# Nanobody substitutions against the PTS system fructose-specific IIB component from Pectinatus

Target sequence: MYKIVAVLANTQNELELYRAANALSKAAGSKGIDLKIEIQEYPLTHRHLTEAEISLCDVAILTGDTPLTGVERFSGIPVWRTLTNRIFADPAAVLSAAIKHVDVQSRSLTAV

Starting nanobody, numbered sequentially along the chain: EVQLVESGGGLVQAGGSLRLSCVASGITSKDSIRAWYRQPPGNERDWVATIIDEFQYYADSVKGRFTVSRDNAKNTLYLQMNSLEPEDTATYYCWDSKNKIWGQGTLVTVSS

In silico complex, binder last:
Amino acid sequence: MYKIVAVLANTQNELELYRAANALSKAAGSKGIDLKIEIQEYPLTHRHLTEAEISLCDVAILTGDTPLTGVERFSGIPVWRTLTNRIFADPAAVLSAAIKHVDVQSRSLTAV
Amino acid sequence: EVQLVESGGGLVQAGGSLRLSCVASGITSKDSIRAWYRQPPGNERDWVATIIDEFQYYADSVKGRFTVSRDNAKNTLYLQMNSLEPEDTATYYCWDSKNKIWGQGTLVTVSS
Repeated sequence: MYKIVAVLANTQNELELYRAANALSKAAGSKGIDLKIEIQEYPLTHRHLTEAEISLCDVAILTGDTPLTGVERFSGIPVWRTLTNRIFADPAAVLSAAIKHVDVQSRSLTAV
Repeated sequence: EVQLVESGGGLVQAGGSLRLSCVASGITSKDSIRAWYRQPPGNERDWVATIIDEFQYYADSVKGRFTVSRDNAKNTLYLQMNSLEPEDTATYYCWDSKNKIWGQGTLVTVSS
């Protein structure tokens, strides 16, 4: 069972931001993924993920639509970068890509 | 002119309930993101809950105790607050993302 954190921001399209967050949550539920989402929007960040919460996770999904704050928190885990419109269009594909990124990064093909 | 007006705040004992209302004028709820924020005394404004389409999102501190809803015919946003705790004491503000406007706030005081 994968544990994933996601940090989303999109100041140019706040409606897409929230619809992406909802779509990602639904897709994670369908796949049995433990997902926590931080939304950074004007006027305030909705949920601030702690270093403790992040340290328990396999990968972070970070959106690139708007520069995120506090990205140094994720220096210790793999990061998958995407956009809110890609999350909204196909959230299952975004989750699968993030998981594949973890699997590739965590394995040494020469050791097996 | 676009306006948001909150009401329903007051003094309540811990464990009690209150229902806040936010009436909007000059705007419609179609494609609108509406939210509740709160500002505890001496602190910065915090996110409480957001409603978009049929979906609701909550801060972890209020999940399970607060319910956000809306009545589109009355152009009104509601916040049902149950099992109130002293740390819920704050001025509660309604926010409309489309117009980037706040209401004037309604004070909720929870006594121990």

All structures and binding effects here are model predictions, and experiments might show something different.

## Trial 1: T50F

The starting nanobody is the initial template, and its T50, in CDR2, rests against target Y18. Phenylalanine here is predicted to be harmless. The binder shifts and F50 meets target P43 and L44, while binder W47, I52 and Y57 lose contacts. Gains and losses seem to cancel, and T50 stays.

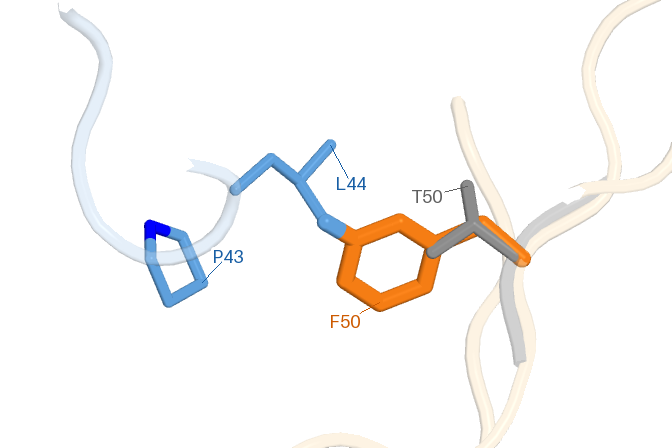
T50F near target P43 and L44, with the old binder laid onto the new pose, the old side chain gray, the new one orange and target residues blue. Throughout, dashed lines are the polar contacts of just the one model drawn; some don't hold up in repeat predictions, and the text doesn't count them.

## Trial 2: I33V

Binder I33, in CDR1, touches E14, L15 and Y18 on a target helix. With valine, the modelled interface is essentially unchanged. The shorter side chain keeps L15 and Y18, suggesting that the lost E14 contact matters little. The template keeps I33.

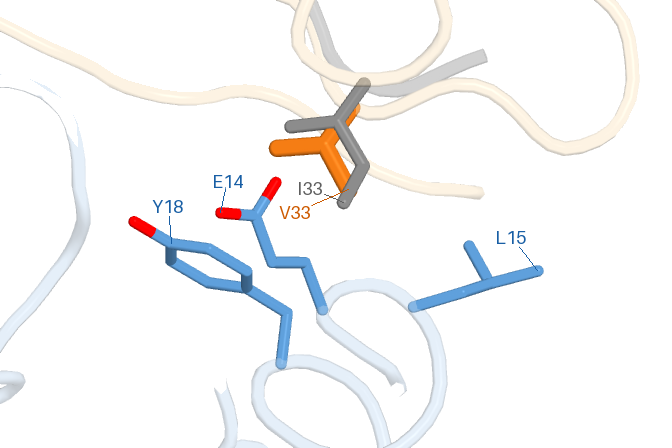
I33V with target E14, L15 and Y18.

## Trial 3: K100Y

In CDR3, K100 forms a salt bridge with target E14. The tyrosine variant comes out behind in the prediction and has no reliable placement on the target. A neutral ring cannot replace the charge pairing, which may be why. K100 stays.

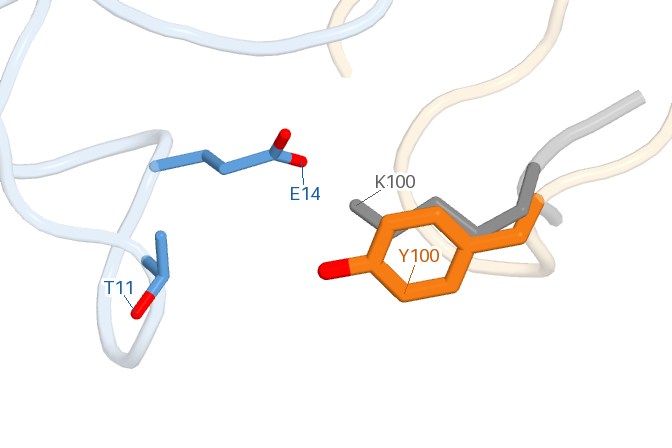
K100Y with target T11 and E14.

## Trial 4: I52D

I52, in CDR2, lies against target L15 and Y18. Aspartate is predicted to destabilize the complex, and the binding geometry becomes uncertain. A carboxylate would give up water against this largely nonpolar patch for little return, a likely cause. I52 is retained.

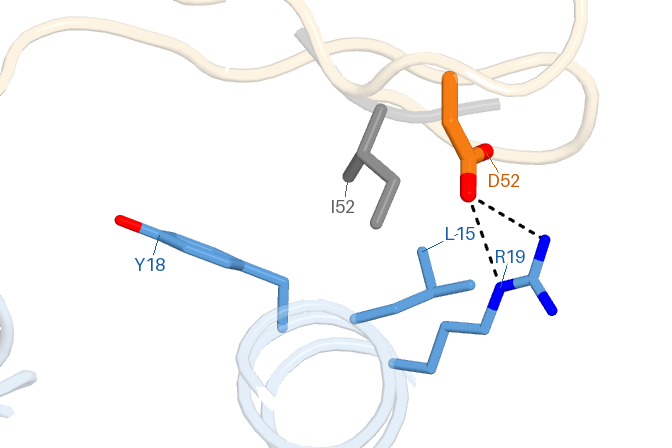
I52D with target L15, Y18 and R19.

## Trial 5: D53V

The neighbouring CDR2 residue, D53, pairs with target R19. With valine in its place, the modelled interface improves. V53 makes no lasting contact, but binder E54 takes over the salt bridge and F55 reaches target Y18, while I52 lets go of target L15 and Y57 loses its hydrogen bond to the Y18 backbone. The benefit probably comes from the loop settling differently. D53V enters the template.

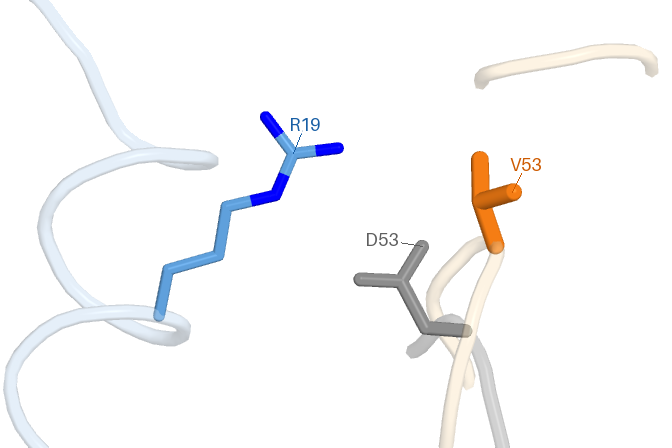
D53V with target R19.

## Trial 6: E54I

Binder E54 now lies along target R19 and pairs with its charge. Isoleucine makes a far poorer predicted binder, with no well-defined docking. Removing the acid that replaced D53 is a plausible cause, though a branched hydrophobic residue may also disturb the loop itself. E54 stays.

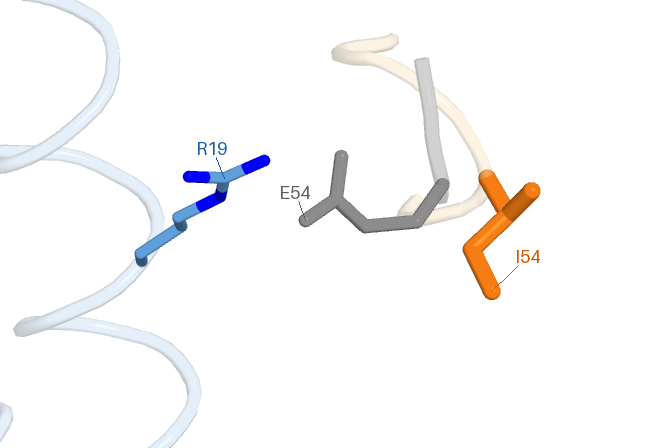
E54I with target R19.

## Trial 7: W95V

W95, in CDR3, contacts Y42 and P43 in a target loop. Valine leaves the prediction about level. V95 keeps only P43, and binder I33 leaves the target helix, but binder R34 gains salt bridges to target E14 and E41, and I52 regains target L15. These gains may offset the missing ring. The template keeps W95.

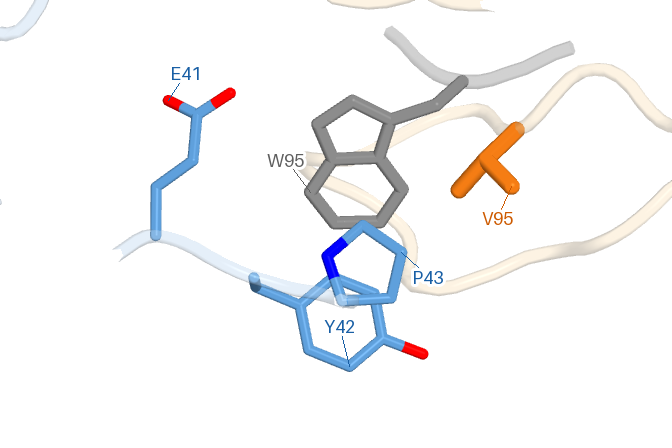
W95V with target E41, Y42 and P43.

## Trial 8: K30S

K30, in CDR1, has no persistent contact with the target. Serine is predicted to be harmless. It makes no regular contact either, as expected for a position outside the interface, and is not carried forward.

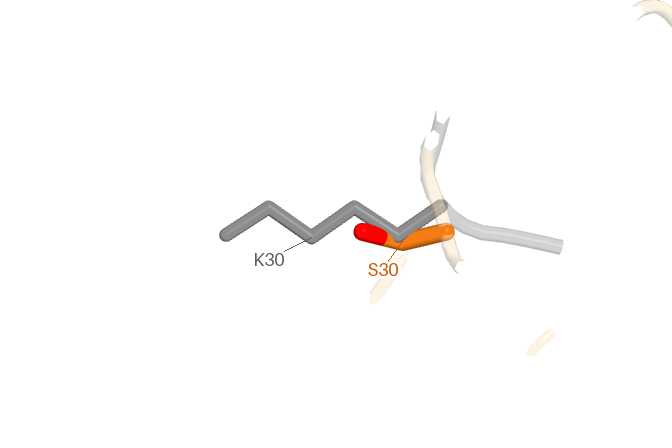
K30S, with no target residue close enough to draw.

## Trial 9: F55N

The ring of F55, in CDR2, sits against target Y18 and N22. Asparagine is predicted to be very harmful, and the model cannot settle on a binding mode. A small polar amide probably cannot replace the broad ring that covers this part of the helix. F55 stays.

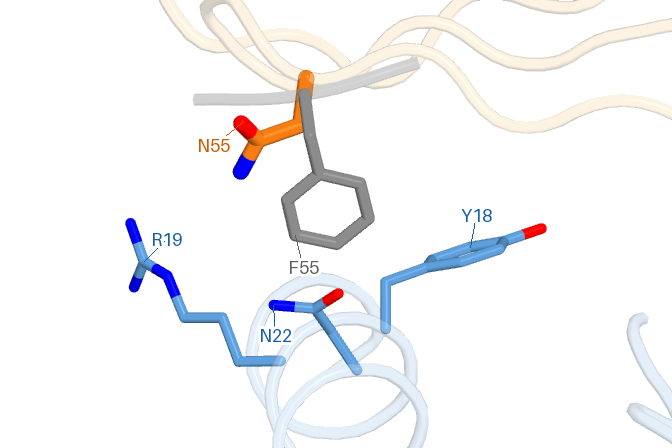
F55N, laid onto the earlier design's pose, with target Y18, R19 and N22.

## Trial 10: T50Y

Binder T50 still touches target Y18. The tyrosine variant comes out far behind in the prediction, without a dependable pose. Phenylalanine was tolerated on the earlier template, but with a shift of the binder, so space may be tight and the extra hydroxyl hard to accommodate. T50 is retained.

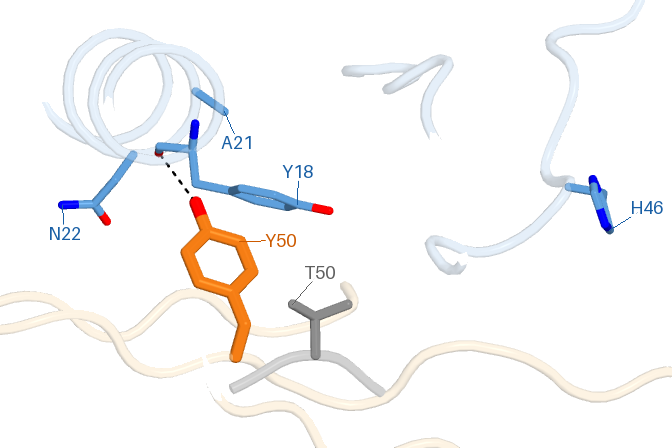
T50Y with target Y18, A21, N22 and H46.

## Trial 11: I52F

In the current template, I52 touches only target Y18. Phenylalanine is predicted to stabilize the complex. F52 spans target L15 and Y18, and the pose shifts: binder I33 leaves the helix, R34 forms salt bridges with target E14 and E41, and Y57 hydrogen-bonds to the backbone of target I37. The ring seems to suit the nonpolar patch that aspartate did not, though the new polar contacts may contribute too. I52F joins the template.

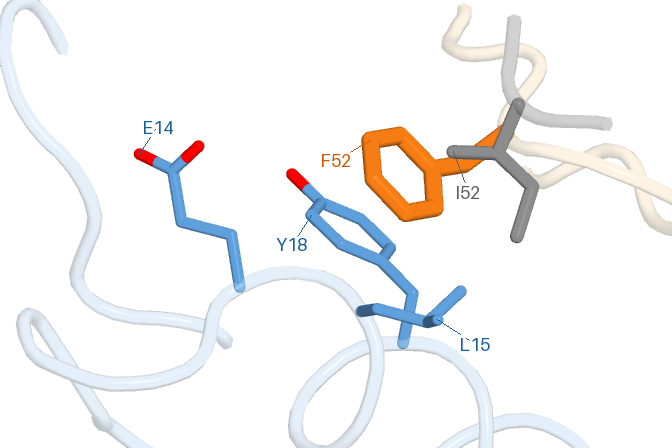
I52F with target E14, L15 and Y18.

## Trial 12: D31E

D31, in CDR1, began against target L15 and R19 but by now has no stable contact. Glutamate gives a better predicted binder. E31 keeps the charge and is equally detached, so the contacts do not explain the gain. D31E is carried forward.

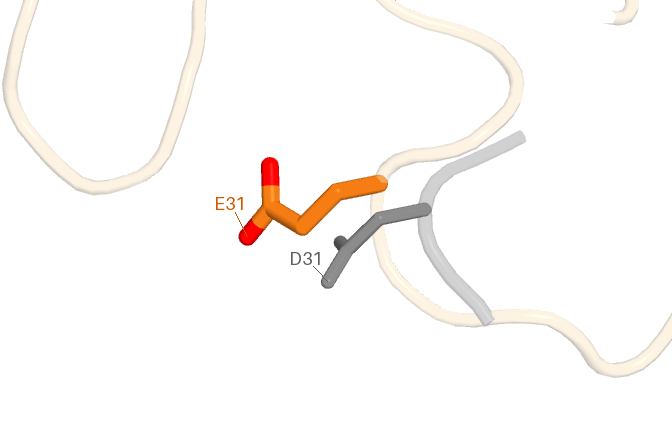
D31E, with no target residue near enough to show.

## Trial 13: Y57F

Y57, in CDR2, touches target I37 and R47 and hydrogen-bonds to the I37 backbone. With phenylalanine, the modelled interface deteriorates sharply. The pose shifts and F57 lies against target Y18, A21 and N22. Binder Y37 loses target P43 and H46, and new contacts from binder F52, F55 and D60 do not compensate. The missing hydroxyl likely anchored the binder to the target strand. Y57 stays.

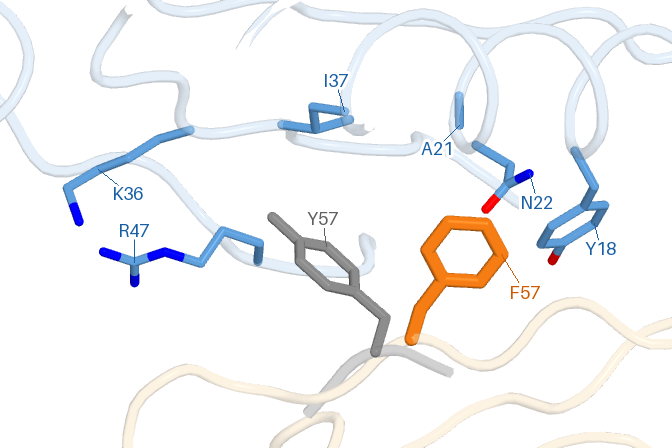
Y57F with target Y18, A21, N22, K36, I37 and R47.

## Trial 14: E54I

On this template, binder E54 no longer holds target R19 or any other target residue consistently. Isoleucine is predicted to destabilize the complex severely. I54 makes no lasting contact, while binder Y37 and Y57 lose their hydrogen bonds and F55 loses target Y18. A lost salt bridge therefore cannot account for both E54I results; an effect on the shape of CDR2 could. E54 is kept.

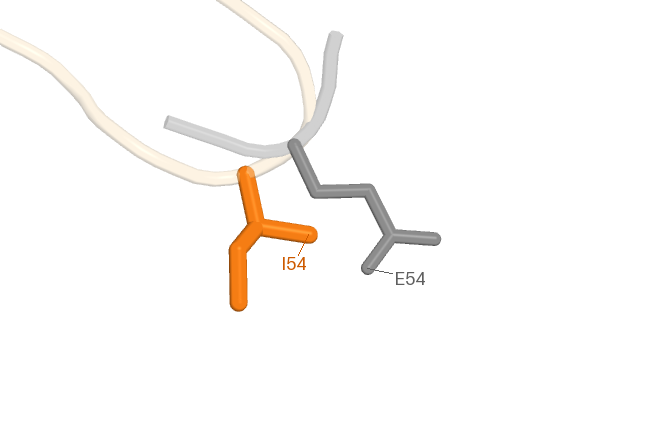
E54I, with no target residue within drawing range.

## Trial 15: V53L

Binder V53 makes no sustained contact with the target. The leucine variant falls far behind in the prediction. L53 only grazes target L15 and R19. Binder W47 gains a hydrogen bond to target H46, but Y37 and Y57 lose theirs, and F55 loses target A21. The longer side chain may nudge the loop out of position. V53 stays.

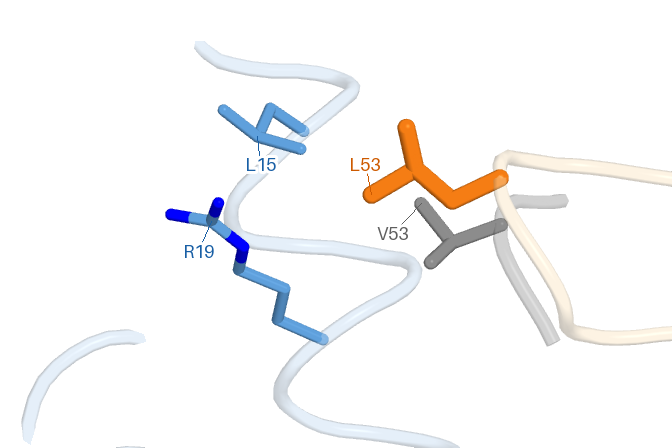
V53L with target L15 and R19.

## Trial 16: F55L

F55 now covers target Y18, A21 and N22. Leucine makes a much poorer predicted binder. L55 retains only N22, binder Y57 comes away from target I37, and binder R45 loses target L44. Together with the asparagine result, this suggests that the site needs a broad, flat ring and that hydrophobicity alone is not enough. F55 remains.

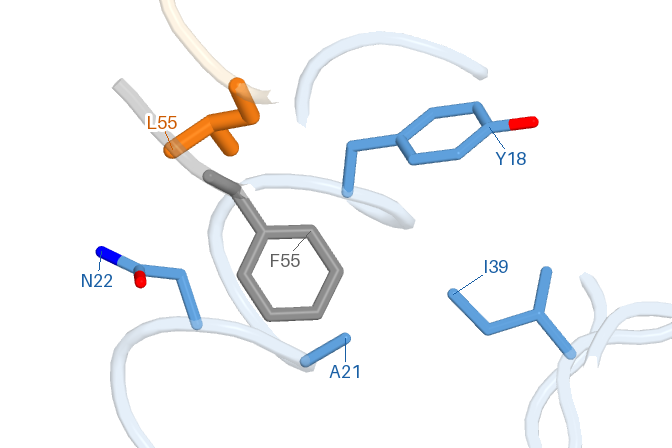
F55L with target Y18, A21, N22 and I39.

## Trial 17: F52W

Binder F52 bridges target L15 and Y18. Tryptophan is predicted to be strongly harmful and leaves the binder's position unresolved. The indole is probably too bulky for a site that accepts isoleucine and favors phenylalanine. The template keeps F52.

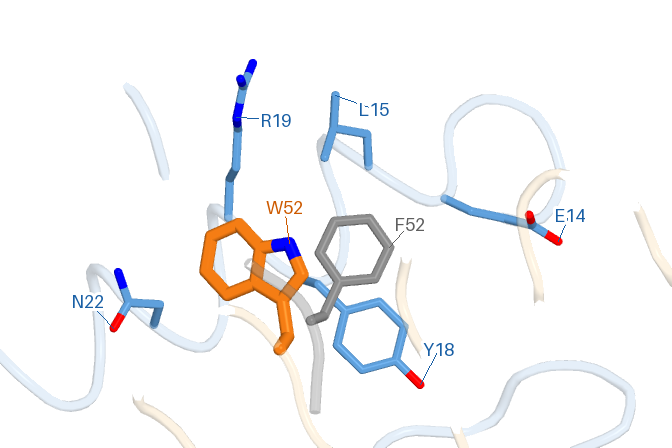
F52W with target E14, L15, Y18, R19 and N22.

## Trial 18: W95M

W95 still rests against target Y42 and P43. With methionine, the modelled interface deteriorates greatly. M95 keeps the same partners, but binder R34 loses target Y18, Y37 its hydrogen bond to target H46, and R45 target L44, while F52, F55 and Y57 gain helix contacts. The rigid ring may help hold this particular pose, since valine was tolerated before the I52F shift. W95 stays.

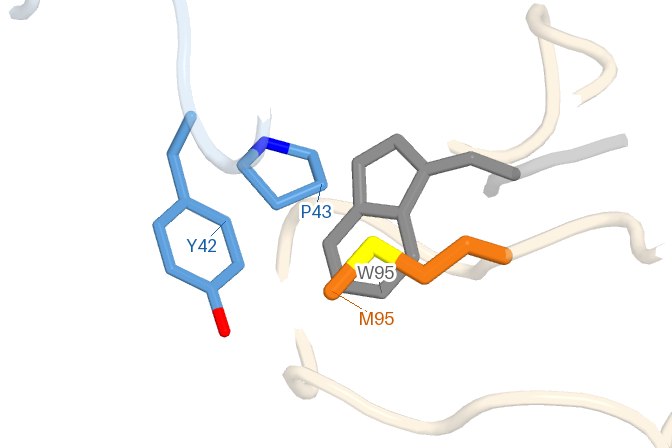
W95M with target Y42 and P43.

## The resulting design

The best design carries D31E, I52F and D53V. It is a far better predicted binder than the starting nanobody, and its interface is modelled with confidence.

Final sequence: EVQLVESGGGLVQAGGSLRLSCVASGITSKESIRAWYRQPPGNERDWVATIFVEFQYYADSVKGRFTVSRDNAKNTLYLQMNSLEPEDTATYYCWDSKNKIWGQGTLVTVSS

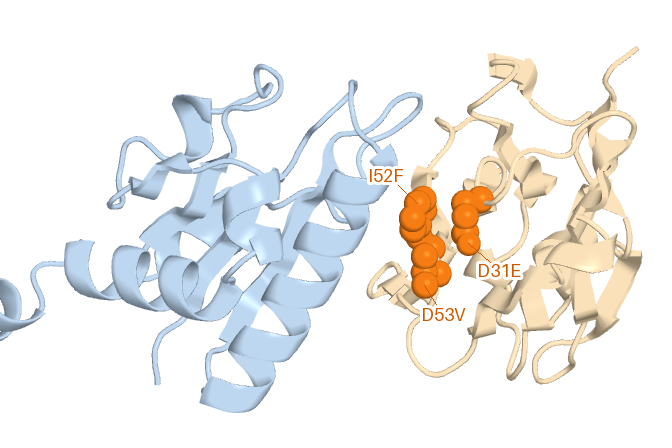
The whole final complex, with the target pale blue, the binder pale orange and side chains that differ from the start as orange spheres.

## What this target wants from a binder

The predictions favor aromatic cover for the target helix from L15 to N22, centred on Y18. Phenylalanine suits binder position 52, where aspartate and tryptophan fare poorly, and position 55, where asparagine and leucine do. Position 57 favors tyrosine, whose hydroxyl appears to tie the binder to the backbone of target I37. Position 50, between target Y18 and H46, is well served by a small threonine that can hydrogen-bond to the histidine.

The target loop from Y42 to R47 is met by binder Y37, R45, W47, W95 and W102. Only W95 is varied here, and the final pose favors it over methionine. Binder R34 pairs with target E14 and E41, and binder D60 with target R47, although D60 also lies near the like charge of target E53. These pairings are not tested directly, but the K100Y result also argues for positive charge near E14.

Residues with no lasting contact matter too, with the predictions favoring glutamate at binder positions 31 and 54 and valine at 53. They argue against leucine at 53, isoleucine at 54 and tyrosine at 50, and for caution with any change that disturbs the hydrogen bonds from binder Y37 and Y57, whose loss recurs among the poorest predicted binders.